Student: Which surface does this nanobody cover on its target, an AMP-binding enzyme C-terminal domain-containing protein from Acidobacteriota?

Target: MATGDKFFCDSEGYYHYCGRADDMLKVAGMWVSPMEVENALLGHPYIAEAAVVGATDERGLSYSVAHVVLRGNAQGSEKLAAEICEHVKARLVSYKVPREVRFCAELPKTVTGKIQRFKLRGA

Starting nanobody: QVQLVESGGGLVQPGGSLRLSCAASGSISSIDQMGWYRQAPGEQRESVASMNSDGNAGYADSVKGRFTISRDNAKNTVALQMNSLKPEDTAVYYCHALVVRGRYLLEYWGQGTQVTVSS

The two are predicted to dock like this:
């Protein structure tokens, strides 16, 4: 059952490769896929692009930050950031909801169009 | 060979309850995180509830107070108690598991079980 599917089969059976552990976030002891949160964000009608990265607060606790590019003439605001968070809360378990939403004119990308999330960390 | 097998779906009236169960069969020695996702027709798959092996749990806001996730780590099972069901909870519910293997996370999915909430 590997024909045309992105499955890896071994002695423990079928599995779907989720990603490198290094690329995942850990929030409150729970794994968070940046891609899963980004897909939920992209379901919002005003969001054109999204990238989710990890950050650490003053106490050393990890949290997530969403960097978003808005469609058309939409403008960022605290009200819109709160609406975006409510959109994600309706679709994902609570610890996956970004603590921060930052509005950007563009996201950094490779020449092939892949978002370079490491450039957003510490920005 | 490892499989996730869901049970407990069905048709229920609004305000009713169902209990979903999922067992991992095969030679998985430990599972880092188990949970439930759901997908309604024409919608993206949504995470509903997750629990790690330490018992930390998270819920979608739409189900908090109504749904309870639990695990039996010795049996590699996860359950979802669904109370006060609403028509909006109608979906196919998928069991989900994450296993750390070296530097990789391996993801396993069940085949899904239908839950229909309708008067």
């Amino acid at each position: 059952m590997a024909t045309g599917d992105k499955f890896f089969c071994d002695s423990e059976g079928y599995y779907h490769y989720c990603g490198r552990a290094d690329d995942m976030l850990k929030v409150a002891g729970m794994w968070v896929s940046p891609m899963e949160v980004e897909n939920a964000l992209l379901g919002h009608p005003y969001i054109a692009e999204a990238a989710v990265v990890g950050a650490t607060d003053e106490r050393g606790l990890s949290y997530s930050v969403a960097h978003v590019v808005l469609r058309g003439n939409a403008q960022g605001s605290e009200k819109l950031a709160a609406e975006i968070c409510e959109h994600v809360k309706a679709r994902l378990v609570s610890y996956k909801v970004p603590r921060e939403v930052r509005f950007c004119a563009e996201l950094p990308k490779t020449v092939t169009g892949k978002i370079q999330r490491f450039k957003l960390r510490g920005a | 060979q490892v499989q996730l097998v869901e049970s407990g779906g069905g048709l229920v009236q609004p305000g009713g309850s169902l209990r979903l169960s999922c067992a991992a069969s095969g030679s998985i020695s430990s599972i880092d995180q188990m949970g439930w996702y759901r997908q309604a027709p024409g919608e993206q798959r949504e995470s509903v509830a997750s629990m790690n092996s330490d018992g930390n749990a998270g819920y979608a806001d739409s189900v908090k107070g109504r749904f309870t996730i639990s695990r039996d780590n010795a049996k590699n099972t996860v359950a979802l108690q669904m109370n006060s069901l609403k028509p909006e909870d109608t979906a196919v519910y998928y069991c989900h598991a994450l296993v750390v293997r070296g530097r990789y996370l391996l993801e396993y999915w069940g085949q899904g079980t239908q839950v229909t909430v309708s008067s």

Tutor: Numbering each chain sequentially, CDR3 lies along target Tyr14 to Ala21, CDR1 and CDR2 meet target Gly29 to Trp31 and Tyr95, and the framework reaches helical target residues including Glu36 and Arg91. All structures and changes in binding here are computed, not measured.

Student: Binder Asn56 grazes target Ala28 and Met30, and binder Leu106 rests on target Tyr15. With aspartate in place of Asn56 and methionine in place of Leu106, is binding up, down or flat?

Tutor: Flat, by prediction, so the start remains the incumbent. Methionine adds target Tyr17 without evident benefit.

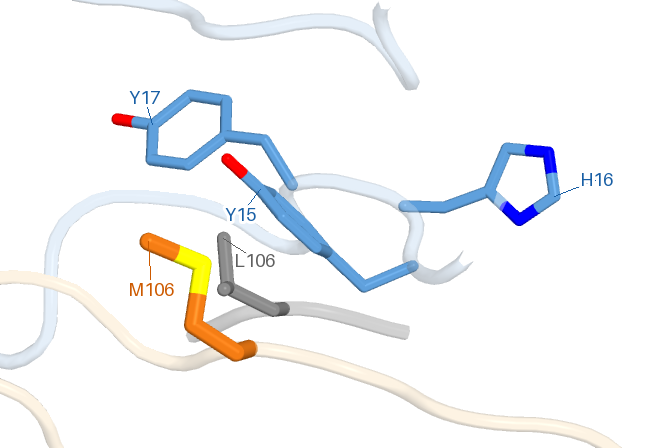
Methionine (orange) in place of binder Leu106 (gray), beside target Tyr15 to Tyr17 (blue). Dashes in these pictures mark polar contacts in a single prediction; the description keeps to bonds found in a majority of the models.

Student: Binder Gln33 hydrogen-bonds to target Tyr95 and Trp31's backbone, Ser50 touches target Tyr95, and Ser27 grazes target Glu12. Does binding weaken with arginine in place of Ser27, phenylalanine in place of Ser50, and tryptophans in place of Gln33 and Asn56?

Tutor: Yes, it is predicted far weaker, with no reliable pose. The added bulk may crowd the interface.

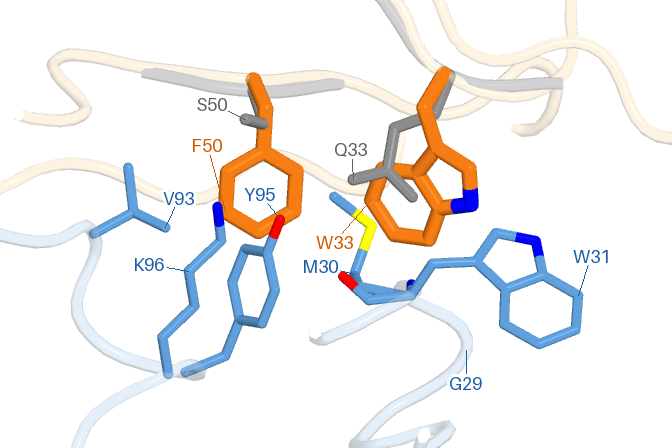
Binder Trp33 and Phe50, overlaid on the earlier pose, near target Trp31 and Tyr95.

Student: Binder Asn52 bonds to target Gly29's backbone, Val100 touches target Trp31, and Tyr104 meets target Tyr17 and Arg20. What's the effect of asparagine, serine, alanine and isoleucine in place of Gln33, Asn52, Val100 and Tyr104, respectively?

Tutor: Strongly negative in the prediction, which finds no dependable complex. Smaller side chains may fall short of their partners.

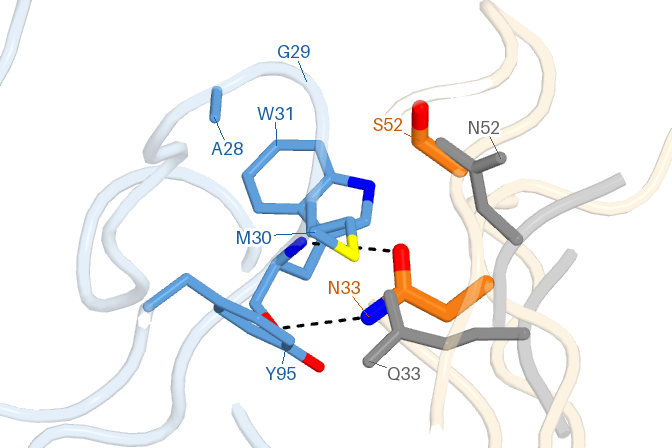
Binder Asn33 and Ser52 near target Gly29 and Trp31.

Student: Binder Leu105 packs against target Cys18, Met24 and Trp31, and Tyr108 against target Tyr14 and Tyr15. With tyrosines in place of Gln33 and Leu105, and phenylalanine in place of Tyr108, where would binding move?

Tutor: Far downward, most likely. No trustworthy pose emerges to show which mutation is responsible.

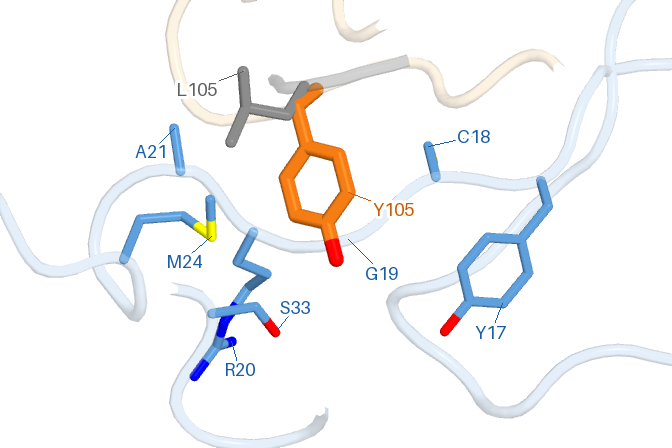
Binder Tyr105 near target Cys18 and Met24.

Student: Up, down or flat with arginine in place of Gln33 and glutamate in place of Val100, both touching target Trp31?

Tutor: Sharply down, as modelled, with placement uncertain. Two long, charged side chains may fit poorly around that ring.

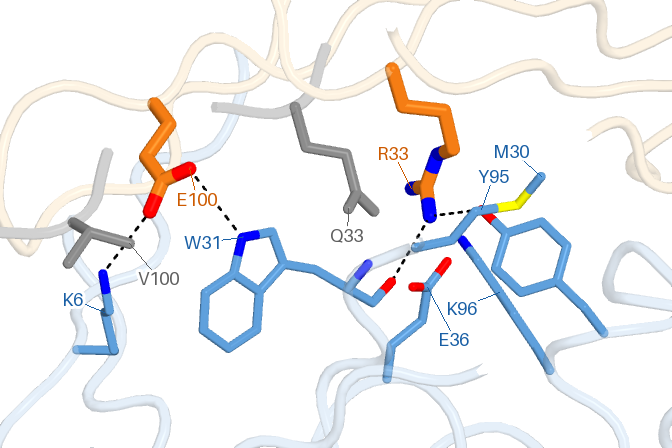
Binder Arg33 and Glu100 near target Trp31 and Tyr95.

Student: Binder Arg101 forms a salt bridge with target Asp10. Might asparagine, leucine, tryptophan and histidine in place of Ser27, Gln33, Ser50 and Arg101 weaken binding?

Tutor: Yes, greatly, in a prediction lacking any settled pose. Leucine cannot supply glutamine's side-chain hydrogen bonds, which may contribute.

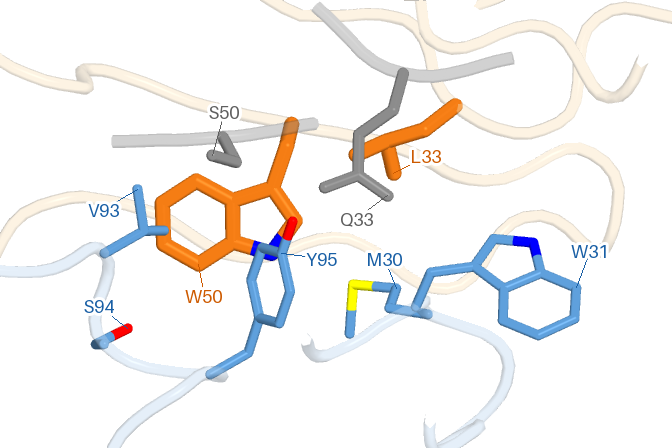
Binder Trp50 and Leu33 near target Trp31 and Tyr95.

Student: Binder Leu105 also pairs its backbone with target Cys18 and Gly19. What's the effect of proline in place of Leu105 and lysine in place of Arg101?

Tutor: Positive, by prediction, and this variant becomes the incumbent. The salt bridge and those backbone bonds go, but proline lies against target Cys18 to Ala21 and Met24. Binder Gln44, Leu98 and Trp109 gain contacts with target Arg91, Met24 and His16, so a shifted fit may outweigh the losses.

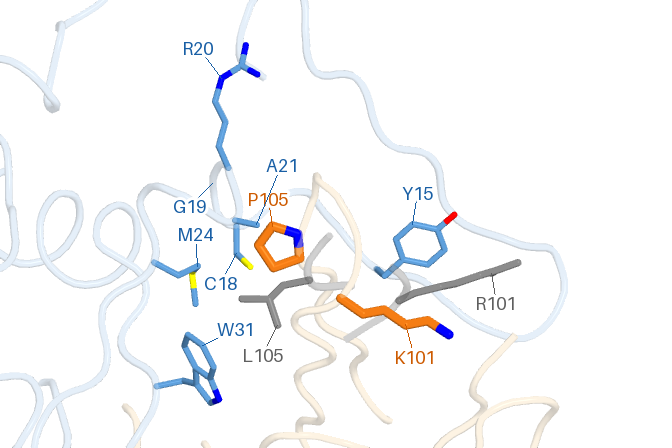
Binder Pro105 and Lys101 with target Cys18 to Ala21 and Met24.

Student: Binder Glu107 rests on target His16 and Cys18, and Gln33 keeps its hydrogen bonds. Where would tryptophan in place of Gln33 and asparagine in place of Glu107 move binding?

Tutor: Steeply downward, by prediction, without a credible pose. Tryptophan may be too large for position 33, though it is never changed alone.

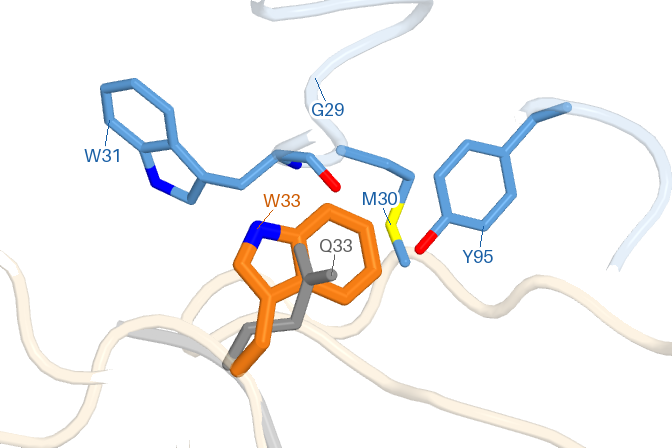
Binder Trp33, overlaid on the earlier pose, near target Trp31 and Tyr95.

Student: Binder Tyr104 now bonds to target Asp5, and Ala57 grazes target Met30. Up, down or flat with lysine in place of Ser50, arginine in place of Tyr104, and threonines in place of Ala57 and Leu106?

Tutor: Far down, as computed, with the arrangement unresolved. Added positive charge may suit neither target Arg20 nor Lys96.

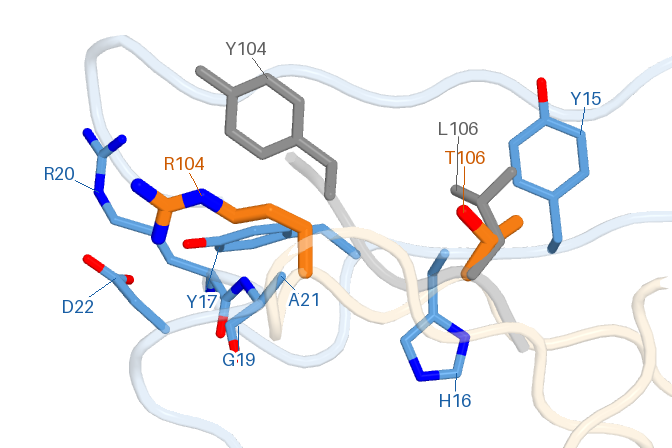
Binder Arg104 and Thr106, overlaid on the earlier pose, near target Tyr17 and Arg20.

Student: Would aspartate, histidine and tryptophan in place of Gln33, Ser50 and Pro105, which touch target Trp31, Tyr95 and Met24 respectively, make a weaker binder?

Tutor: Stronger, in fact, by prediction, and it becomes the incumbent. Aspartate keeps the bond to target Trp31's backbone, and histidine meets target Val93. Tryptophan covers target Tyr17, Arg20 and Met24 and restores a backbone bond to target Gly19. Its broad ring and the backbone NH that proline lacks plausibly help, but the three mutations cannot be separated.

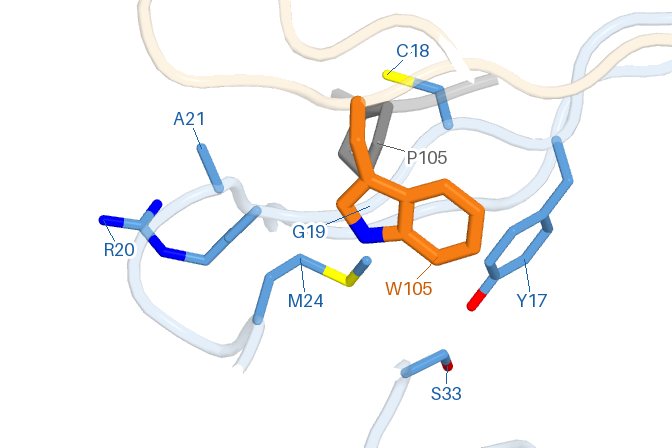
Tryptophan in place of binder Pro105, beside target Tyr17, Gly19 and Met24.

Student: Binder Glu107 now pairs with target Tyr17's backbone, and Tyr108 touches target His16. What's the effect of histidines in place of Trp105 and Tyr108, with tryptophan in place of Glu107?

Tutor: Negative, as modelled. Binder His105 loses target Tyr17, Trp107 pairs with target His16, and His108 moves to target Tyr15. The loop seems to slip along the strand, perhaps unfavorably.

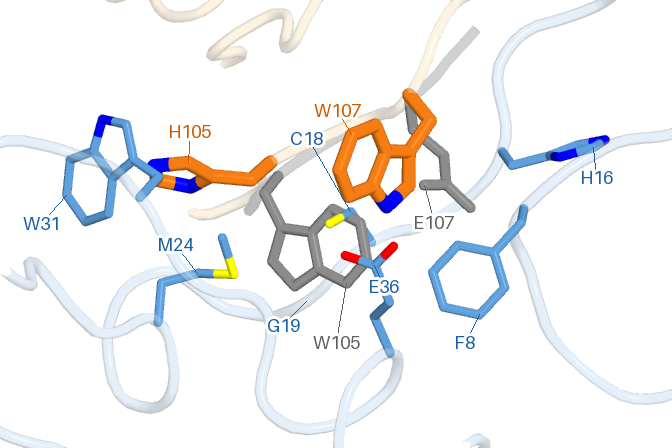
Binder His105 and Trp107 near target His16, Cys18 and Met24.

Student: Binder Gly58 skims target Met30, Val93 and Tyr95. Where would binding go with histidine in place of Gly58 and isoleucine in place of Val100?

Tutor: Downward is the expectation. Histidine packs against target Met30 and Tyr95, and isoleucine keeps target Trp31. However, binder Tyr59 loses its backbone bond to target Ser94, possibly the greater cost.

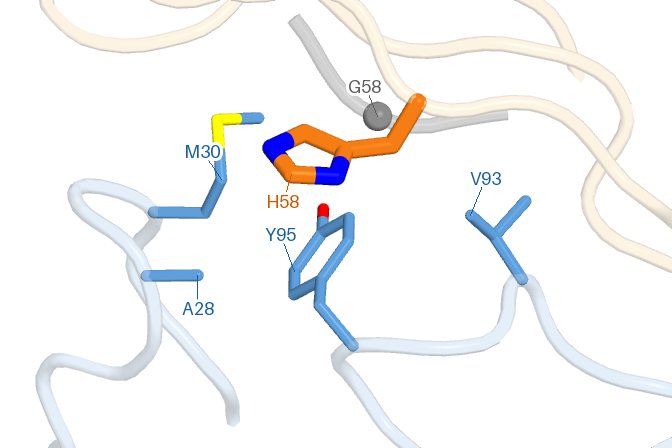
Histidine in place of binder Gly58, near target Met30 and Tyr95.

Student: Binder Leu98 touches target Trp31, while binder Arg103 and Tyr104 sit by target Arg20. Up, down or flat with isoleucine, aspartate, threonine and serine in place of Leu98, Arg103, Tyr104 and Tyr108?

Tutor: Up, by prediction, giving a new incumbent. Aspartate keeps the backbone bond to target Ala21 and probably relieves repulsion from Arg20. Isoleucine retains target Trp31, threonine makes little contact, and serine hydrogen-bonds to target His16. Binder Gln1 and Gln3 also gain contacts, so the credit is uncertain.

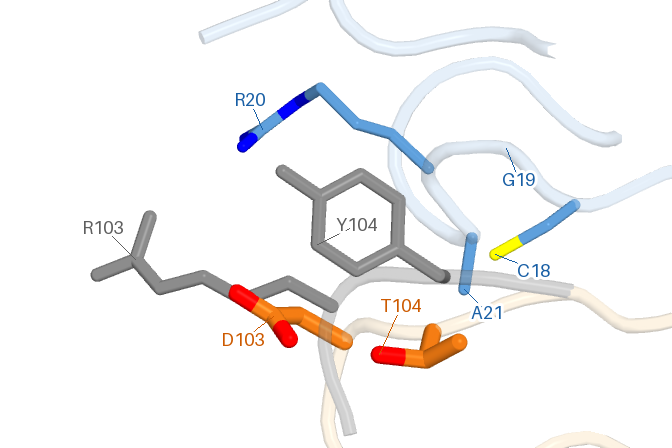
Binder Asp103 and Thr104 near target Arg20 and Ala21.

Student: Binder Leu106 now touches target Cys18. Do leucine, tryptophan, isoleucine and arginine in place of Tyr59, Asp103, Leu106 and Glu107 weaken binding?

Tutor: Yes, predicted binding falls greatly. Arginine gains a salt bridge to target Glu36, but the bond to target Ser94 disappears, isoleucine hardly reaches target Cys18, and binder Gln44 releases target Arg91. Those losses probably dominate.

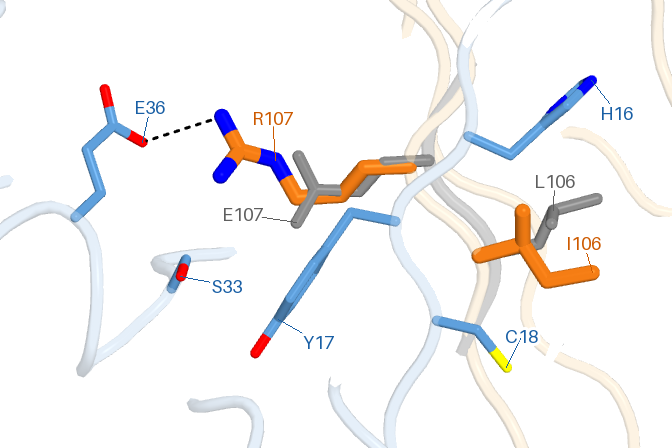
Binder Arg107 and Ile106 near target Cys18 and Glu36.

Student: What's the effect of valine and alanine in place of Ile98 and Val100, both on target Trp31, with glycine in place of Ser108, bonded to target His16?

Tutor: Strongly negative, as computed. Both smaller residues still touch Trp31, but glycine loses His16, and binder Gln1 and Gln3 lose their recent gains. That edge of the interface may loosen.

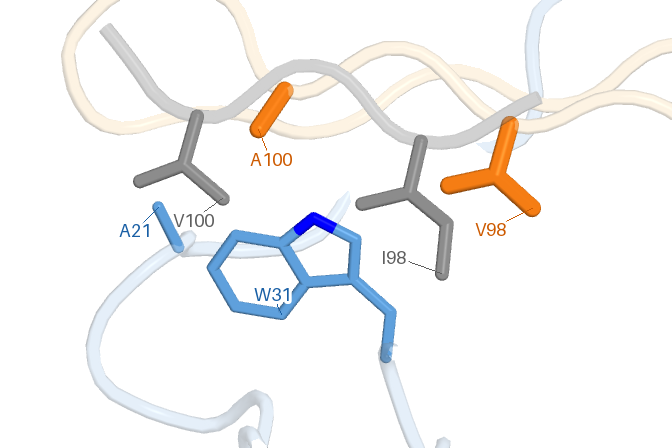
Binder Ala100 and Val98 with target Ala21 and Trp31.

Student: Binder Gly102 grazes target Ala21. With arginines in place of Gly58 and Gly102, and asparagine in place of Ser108, which way would binding move?

Tutor: Downward, by prediction. Binder Arg58 packs against target Tyr95, Arg102 stays peripheral, and Asn108 keeps the bond to target His16. These contacts don't explain the decline.

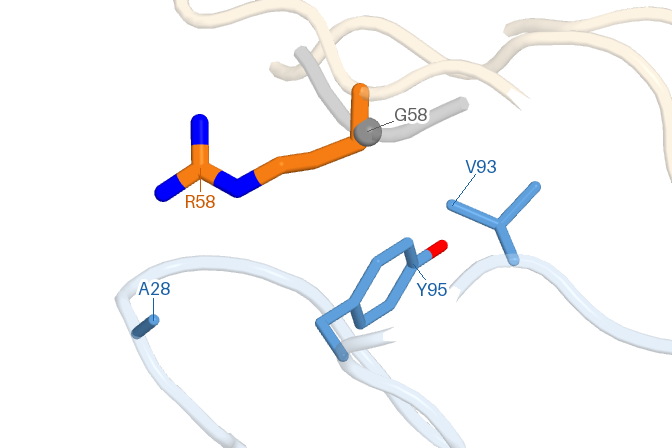
Arginine in place of binder Gly58, near target Val93 and Tyr95.

Student: Which design is best overall?

Tutor: The incumbent carrying Asp33, His50, Ile98, Lys101, Asp103, Thr104, Trp105 and Ser108, predicted to bind far better than the start: QVQLVESGGGLVQPGGSLRLSCAASGSISSIDDMGWYRQAPGEQRESVAHMNSDGNAGYADSVKGRFTISRDNAKNTVALQMNSLKPEDTAVYYCHAIVVKGDTWLESWGQGTQVTVSS

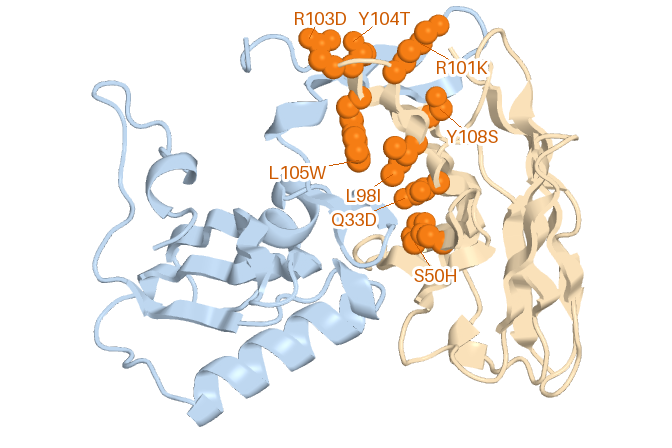
The final complex, target pale blue and binder pale orange, with changed side chains as orange spheres.

Student: What does this target want from a binder?

Tutor: The predictions favor backbone pairing from binder positions 103, 105, 107 and 109 to target Ala21, Gly19, Tyr17 and Tyr15. On the binder, they favor a broad aromatic at 105, branched hydrophobics at 98 and 100 against target Trp31, aspartate at 33 and 103, and a small hydrogen-bonding residue at 108. Binder Tyr37, Gln44, Ser47 and Tyr59 hold the helical side.

They disfavor variants with bulk at binder 33 or 58, added positive charge near target Arg20, or no backbone bond to target Ser94. Because mutations always come in groups here, each preference remains an inference.